# Mutations at the interface of a minibinder and an HPt domain

The target was an HPt (histidine phosphotransfer) domain-containing protein from Gammaproteobacteria, possibly represented here by a single domain. Its site was a helical surface combining hydrophobic side chains with glutamines and glutamates. All structures and binding outcomes were computed, and none was measured.

Target sequence: MANSAVTPTLDIQMLAHLEKTVGHEIIQFVIQQFLEYAPQQLQALQNSLKNSDLETLSQQAHQFKGESLQIGANQLGSLCDQLENFAEAGQLEAASAHLVKLEPEILRLKAALSQVNNDD

Starting 88-residue minibinder: MSKLEKKEKKLIKLIKKLGKRLRKYGGPKLVLPLFYVVKSNEDDFDLLEEAIDEAFEELLKKIKPKDKKEVEKIKKEFKKKVKEVENE

Folding the sequences together gives this model.
């Protein structure tokens, strides 16, 4: 389980390192693709949970976790990790209660990423 | 513009297209390592080939069997285009 202290929405130092390595254009492309597809990923998780398809739910949560951590979205990544763990443990009700946390965190992440982009 | 710079730009464009095409399978996660290899290791196509194989191997472990055929097709087409850039 992630640290009970507040995990940051966005690891700005990690993003700065990535930008130095691959360039601003590439990081903006990756961020854009992540944000454009995040609603569909959330809907896919909701559908898998609705269908009690915990194997698919775990796979989708694992994928979303990896994409989140890749861009420094550590809090969203932590939530996805916990969702993955509930799905793997067969804990359908816990997974359902936890899933509702994802959309608010996606919104906080969008706001944080917008602030970084405006600081071009 | 040097021949290496032209090849790099073509590879970046190809990797962007790959990321979009694989978006429902986690494309942004899959392609960032490829961007890193291209930007950090100019003209090392062997290293890029290894990175491509690793990215798709990881992806193929996690997707449903019905989707594997499409992902394998995408991999084959992408590797062909990368090889064409190498041979220019």
């Amino acid at each position: 389980m992630a640290n009970s202290a507040v995990t940051p929405t966005l690891d700005i130092q990690m993003l700065a390192h990535l930008e130095k390595t691959v360039g601003h254009e590439i990081i903006q492309f990756v961020i854009q693709q992540f944000l454009e597809y995040a609603p569909q990923q959330l809907q896919a998780l909701q559908n898998s949970l609705k269908n009690s398809d915990l194997e698919t739910l775990s796979q989708q949560a694992h994928q979303f976790k990896g994409e989140s951590l890749q861009i420094g979205a550590n809090q969203l990544g932590s939530l996805c990790d916990q969702l993955e763990n509930f799905a793997e443990a067969g804990q359908l009700e816990a997974a359902s209660a936890h899933l509702v946390k994802l959309e608010p965190e996606i919104l906080r992440l969008k706001a944080a990423l917008s602030q970084v982009n405006n600081d071009d | 513009m040097s021949k290496l710079e032209k090849k790099e730009k073509k590879l970046i464009k190809l990797i962007k297209k790959l990321g979009k095409r694989l978006r429902k399978y986690g494309g942004p996660k899959l392609v960032l390592p490829l961007f890193y290899v291209v930007k950090s290791n100019e003209d090392d196509f062997d290293l890029l080939e290894e990175a491509i194989d690793e990215a798709f191997e990881e992806l193929l472990k996690k997707i449903k069997p019905k989707d594997k055929k499409e992902v394998e097709k995408i991999k084959k087409e992408f590797k062909k285009k990368v090889k064409e850039v190498e041979n220019e």

Each variant was compared with the parent sequence, meaning the best design up to that point. Residues belong to the binder unless identified as the target's.

## Helix 1 and the adjoining loop

I12V and K16R were introduced together. I12 had packed against target I26, while K16 formed a salt bridge with target E25 and lay against target F29. Under these mutations, predicted affinity moved downward. Both new residues kept the same partners, so the contacts did not explain the loss.

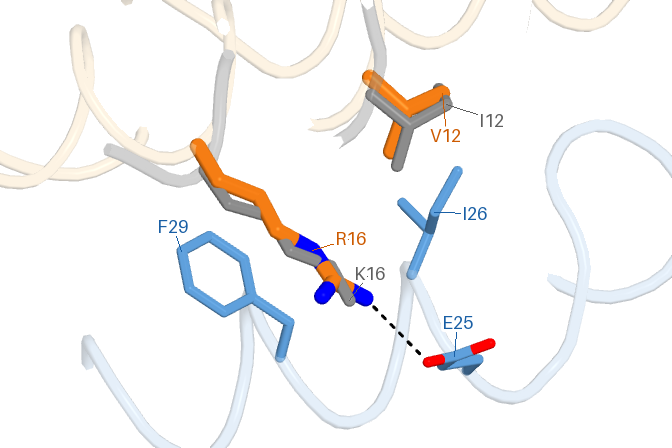
K16R and I12V near target E25, I26 and F29, with old side chains in gray, new ones in orange and target residues in blue. Only one of the repeated predictions is pictured each time, with dashes for its possible hydrogen bonds; the text goes by what most predictions agree on, which may be fewer bonds.

The next variant combined R23V, Y25H and Y36F. R23 had made a hydrogen bond to target Q33, a salt bridge to target E36 and contact with target Y37. Y25 grazed target Q63, and Y36 rested on target T21 and V22. With these changes, affinity was predicted to decrease sharply. No reliable binding pose emerged. Losing the arginine's polar interactions was a plausible cause, although the mutations were not separated.

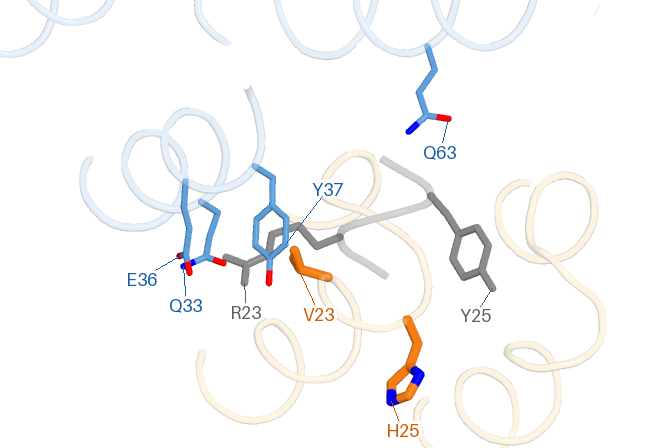
R23V and Y25H with target Q33, E36, Y37 and Q63.

## The start of helix 2 and peripheral positions

K29M replaced a lysine that lay against target G66 and Q70 and made a backbone hydrogen bond to the latter. The mutation was expected to strengthen the complex, and it entered the parent sequence. Methionine contacted target V30, F34, E67 and Q70, while G26 gained a backbone hydrogen bond to target Q63 and P28 met target Y37. A long, flexible side chain without a charge probably suited this partly hydrophobic surface better.

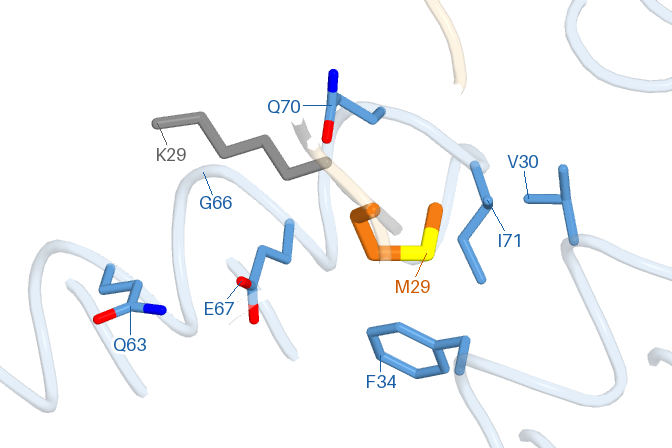
K29M among target V30, F34, G66, E67 and Q70.

Y25F, P28Q and S40Q were then combined. Y25 had no persistent contact, P28 rested on target Y37, and S40 only brushed target T21. Modelled binding deteriorated relative to the parent sequence. Nevertheless, Q28 hydrogen-bonded to target E67 and Q40 to the backbone of target T21, while F25 grazed target Y37. The new bonds may not have repaid the cost of removing water from these polar groups.

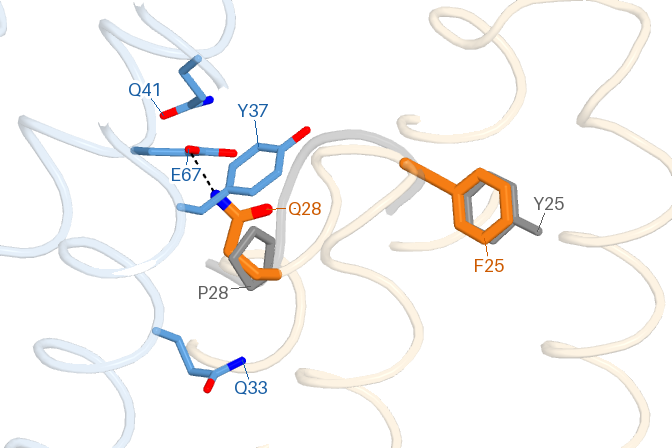
P28Q and Y25F near target Q33, Y37 and E67.

L59F altered a helix 3 residue with no lasting target contact. The computed binding outlook was negative. Phenylalanine also stayed clear of the target, but P28 lost its contact with target Y37, suggesting that the larger ring had disturbed the binder's own packing.

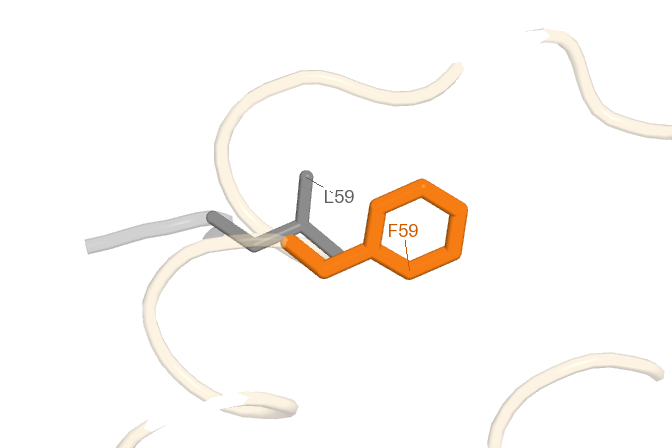
L59F, with no target residue close enough to be drawn.

P28Q was next made alone, removing the proline beside target Y37. Under this mutation, predicted affinity fell. Glutamine packed against target Q33 and Y37, and G19 gained a backbone hydrogen bond to target Q33, so lost contacts were not the explanation. Proline's rigidity may have helped organize the start of helix 2 in this sequence.

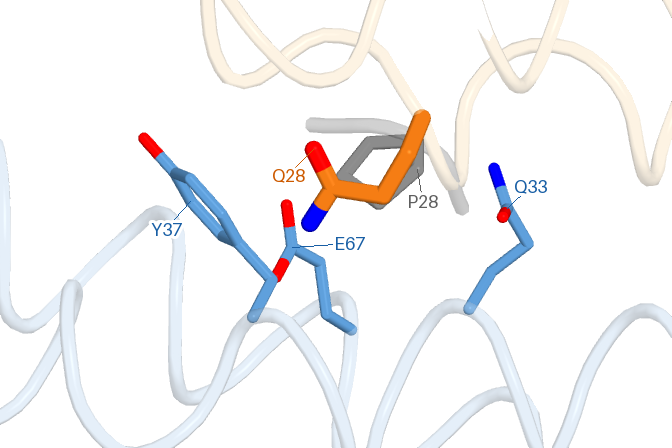
P28Q with target Q33, Y37 and E67.

R23L, P28N and D43I changed the arginine bonded to target Q33 and E36, the proline on target Y37, and a loop residue without steady contact. In this case, affinity was predicted to decrease. L23 lay against target E36 and Y37 but could form no polar side-chain bonds. N28 hydrogen-bonded to the backbone of target Q33, I43 remained off the interface, and G26 lost its bond to target Q63. The result again suggested, without isolating it, a role for R23.

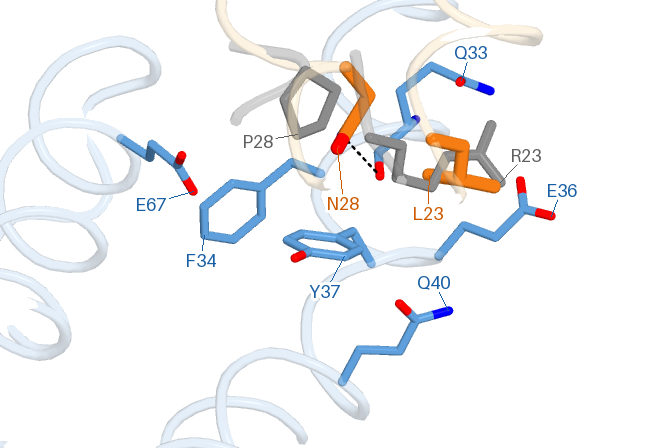
R23L and P28N near target Q33, E36 and Y37.

K24P, at a loop position with no consistent target contact, was paired with P28Q, at the position facing target Y37. The pair was expected to weaken the complex. P24 only skimmed target Y37, and Q28 made the same contacts as it had alone. Adding a proline to the loop apparently did not make up for removing the one in the helix.

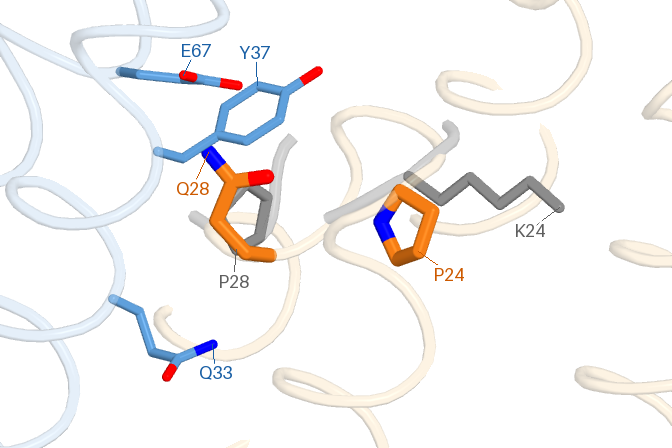
P28Q and K24P with target Q33, Y37 and E67.

## Helix 2 and the neighboring face of helix 1

K16V, M29L and F35G affected the salt bridge to target E25, the methionine reaching target V30 and F34, and a ring seated on target I26, F29 and V30. Modelled binding was poorer than for the parent sequence. The binder shifted, and V31 took over the target residues that F35 had covered. V16 could not form the salt bridge, and L29 contacted only target Q63 and E67. Removing the ring probably left a hydrophobic gap, though any of the mutations could have contributed.

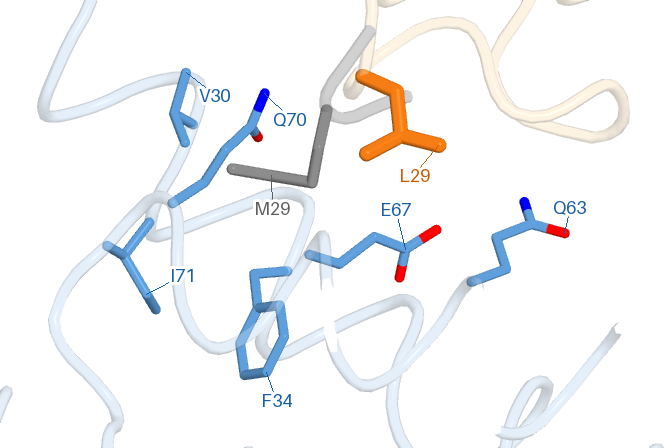
M29L near target V30, F34, Q63 and E67.

P28Q and M29Q together replaced the residues lying on target Y37 and on target V30, F34, E67 and Q70. The computed outlook was about neutral, and the parent sequence was retained. Q28 made only glancing contacts. Q29 hydrogen-bonded to the backbone of target Q63, packed against target G66 and E67, and made a backbone hydrogen bond to target Q70. Since P28Q alone had been unfavorable, glutamine at 29 appeared to compensate.

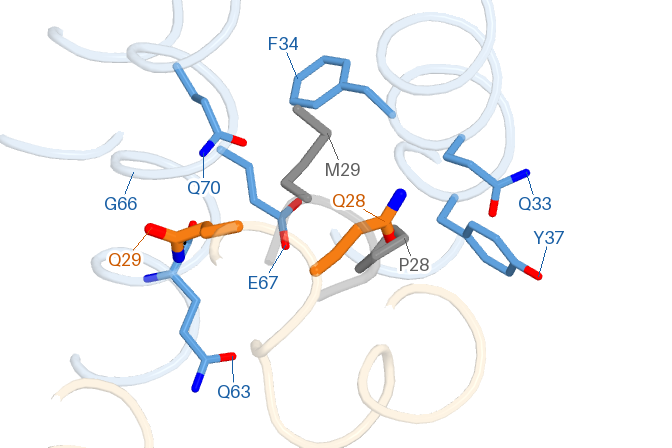
M29Q and P28Q with target Q33, Y37, Q63, G66, E67 and Q70.

M29I exchanged the same methionine, with its reach to target V30 and F34, for a β-branched residue. Under this mutation, predicted affinity declined. Isoleucine contacted only target E67 and Q70, and the links from R23, G26 and P28 to target E36, Q63 and Y37, respectively, disappeared. Length and flexibility seemed to matter more here than hydrophobicity alone.

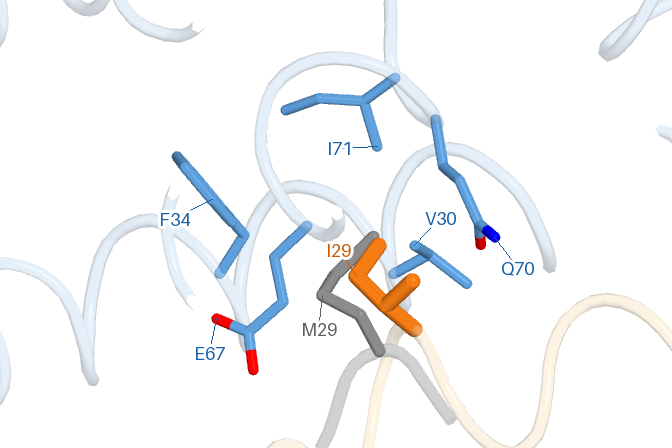
M29I among target V30, F34, E67 and Q70.

K16N, M29L and L32Q replaced the lysine paired with target E25, the methionine contacting target V30 and F34, and a leucine resting on target Q70. With this combination, affinity was predicted to drop steeply. The binder could not be placed with confidence. Losing a charge pair and hydrophobic packing at once may have been responsible.

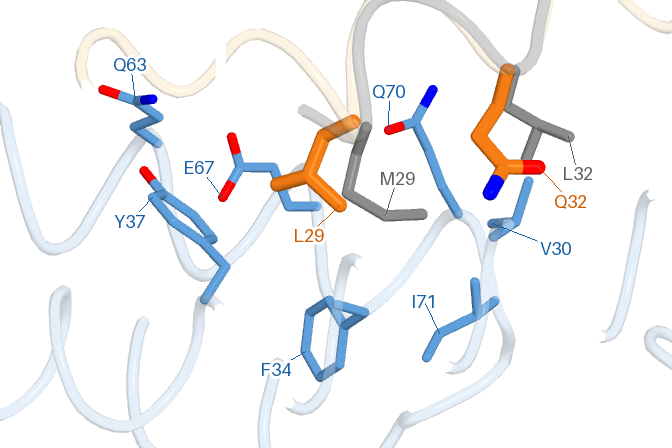
M29L and L32Q, superimposed on the parent's pose, near target V30, F34, E67 and Q70.

P33L removed a helix 2 proline that made marginal contact with target Q70. The mutation was expected to weaken the complex. Leucine found no stable partner, and so small a change in contacts left the result unexplained, although an altered helix shape was possible.

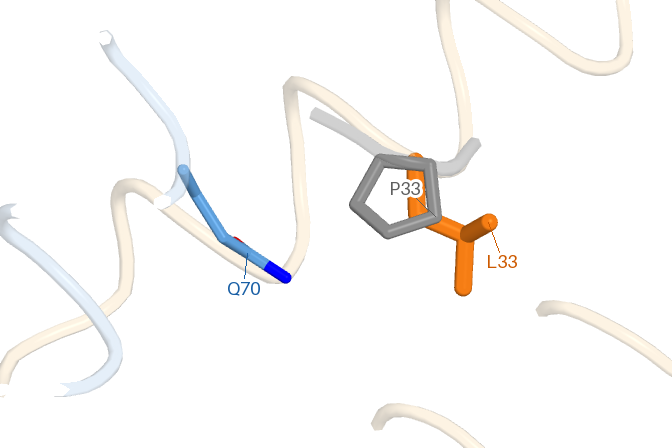
P33L beside target Q70.

K20E reversed the charge of a helix 1 residue lying against target F29. Modelled binding worsened relative to the parent sequence. Glutamate kept that contact, so the likelier cause was an added negative charge facing a surface that carried target E25 and E36.

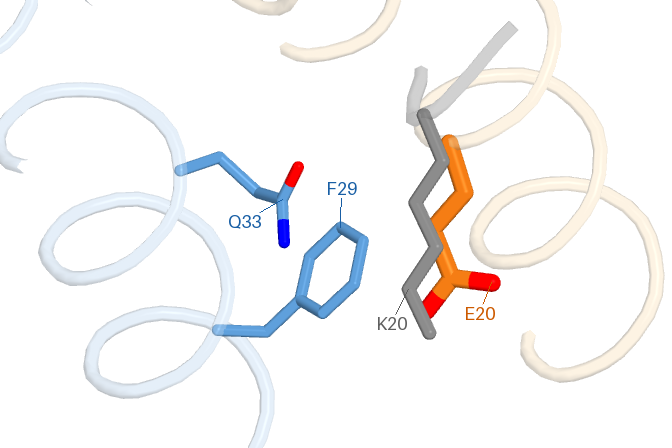
K20E with target F29 and Q33.

I12V and M29N shortened the side chains packed on target I26 and on the patch around target V30 and F34. The computed outlook was unfavorable. V12 still touched target I26, whereas N29 engaged only target E67, including a hydrogen bond to its backbone. Asparagine may have been too short, but I12V had also appeared in an earlier unfavorable variant.

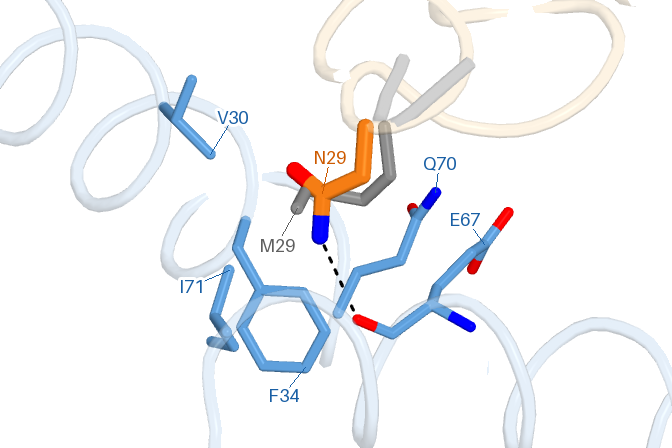
M29N near target V30, F34, E67 and Q70.

## Both ends of helix 2

P28Q, Y36I and K62Q changed the proline on target Y37, the tyrosine on target T21 and V22, and a helix 3 lysine without steady contact. Under these mutations, predicted affinity rose, and all three joined the parent sequence. I36 kept the tyrosine's partners, Q28 brushed target Q33 and E67, and Q62 brushed target Q59 and H62. L32 gained target L18, while M29 left target V30 and F34 for target G66 and a backbone hydrogen bond to target Q70. The smaller residue at 36 may have let helix 2 settle differently, but its contribution was not isolated.

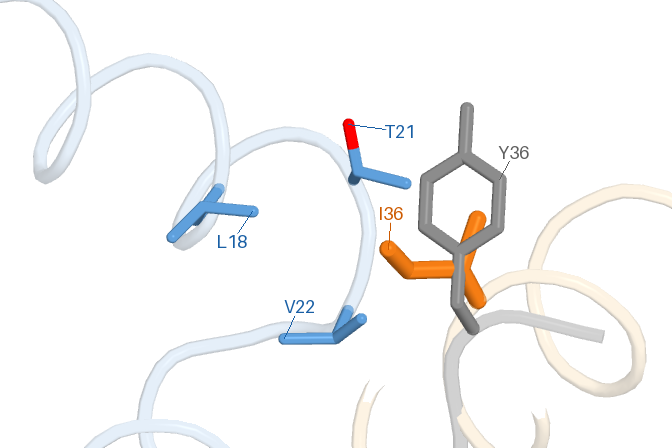
Y36I with target L18, T21 and V22.

Y25N and M29Q followed. Y25 had grazed target Q63, and M29 now lay along target G66 and E67. With this pair, affinity was predicted to increase, and both mutations were carried forward. N25 still only grazed target Q63. Q29 preserved the methionine's contacts and added a hydrogen bond to the backbone of target Q63, and Q28 bonded to the backbone of target V30. Glutamine plausibly offered similar reach with a polar tip, although Y25N may also have contributed.

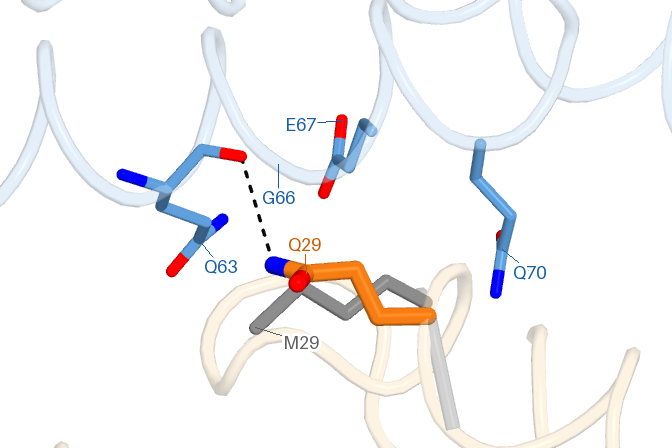
M29Q among target Q63, G66, E67 and Q70.

K16L, Q29R and I36V replaced the residues bonded to target E25 and Q63 and the one packed on target T21 and V22. The combination was expected to weaken the complex greatly. L16 retained only target F29, R29 hydrogen-bonded to target H62 instead of Q63, and V36 kept its partners. Q62 also bonded to target H62, but I12 lost target I26, and K20 and R23 lost interactions with target Q33. Helix 1 appeared to have loosened, possibly through loss of the salt bridge.

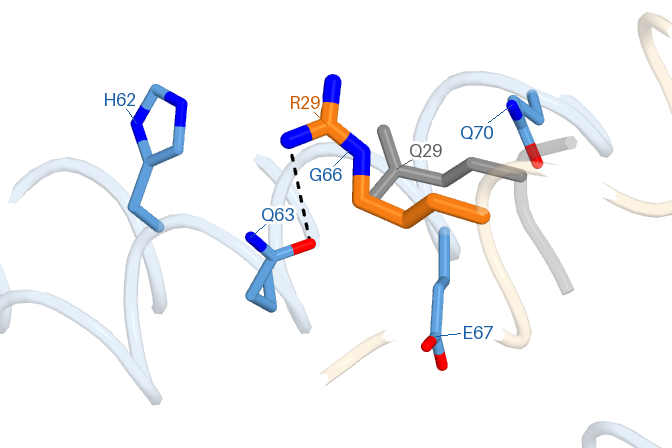
Q29R near target H62, Q63, G66, E67 and Q70.

## The complete interface

The best design carried Y25N, P28Q, K29Q, Y36I and K62Q. It was predicted to bind far better than the starting sequence, with a confidently modelled interface.

Final sequence: MSKLEKKEKKLIKLIKKLGKRLRKNGGQQLVLPLFIVVKSNEDDFDLLEEAIDEAFEELLKQIKPKDKKEVEKIKKEFKKKVKEVENE

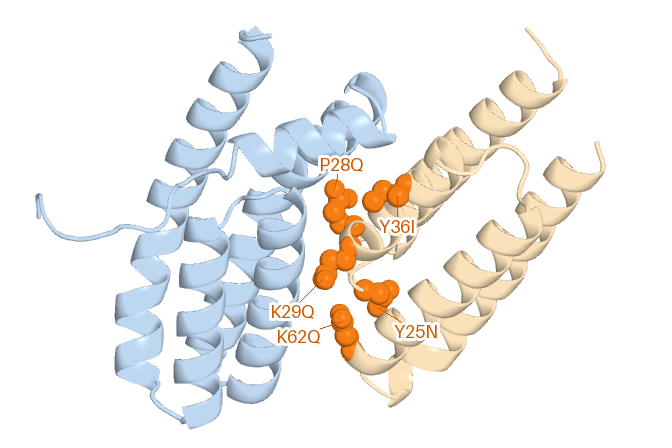
The final complex, with the target in pale blue, the binder in pale orange and side chains that differ from the start as orange spheres.

The predictions favored hydrophobic coverage of target L18, V22, I26, F29 and V30, supplied by I12, L32, F35 and I36, with K39 also lying against this patch. Along helix 1 and its loop, they favored long, positively charged side chains: K16 paired with target E25, K20 across target F29 and Q33, and R23 hydrogen-bonded to target Q33 beside target Y37. Most of these preferences were inferred from retained contacts and combined mutations.

Position 29 did best with a long, unbranched, uncharged residue, either methionine or glutamine, the latter able to bond to the backbone of target Q63. Glutamine at 28 was favored only alongside other changes. The predictions argued against short, branched or charged residues at 29, an acidic residue at 20, glycine at 35, replacement of K16 or R23, and the substitutions P33L and L59F. Additional hydrogen bonds alone did not reliably improve predicted binding.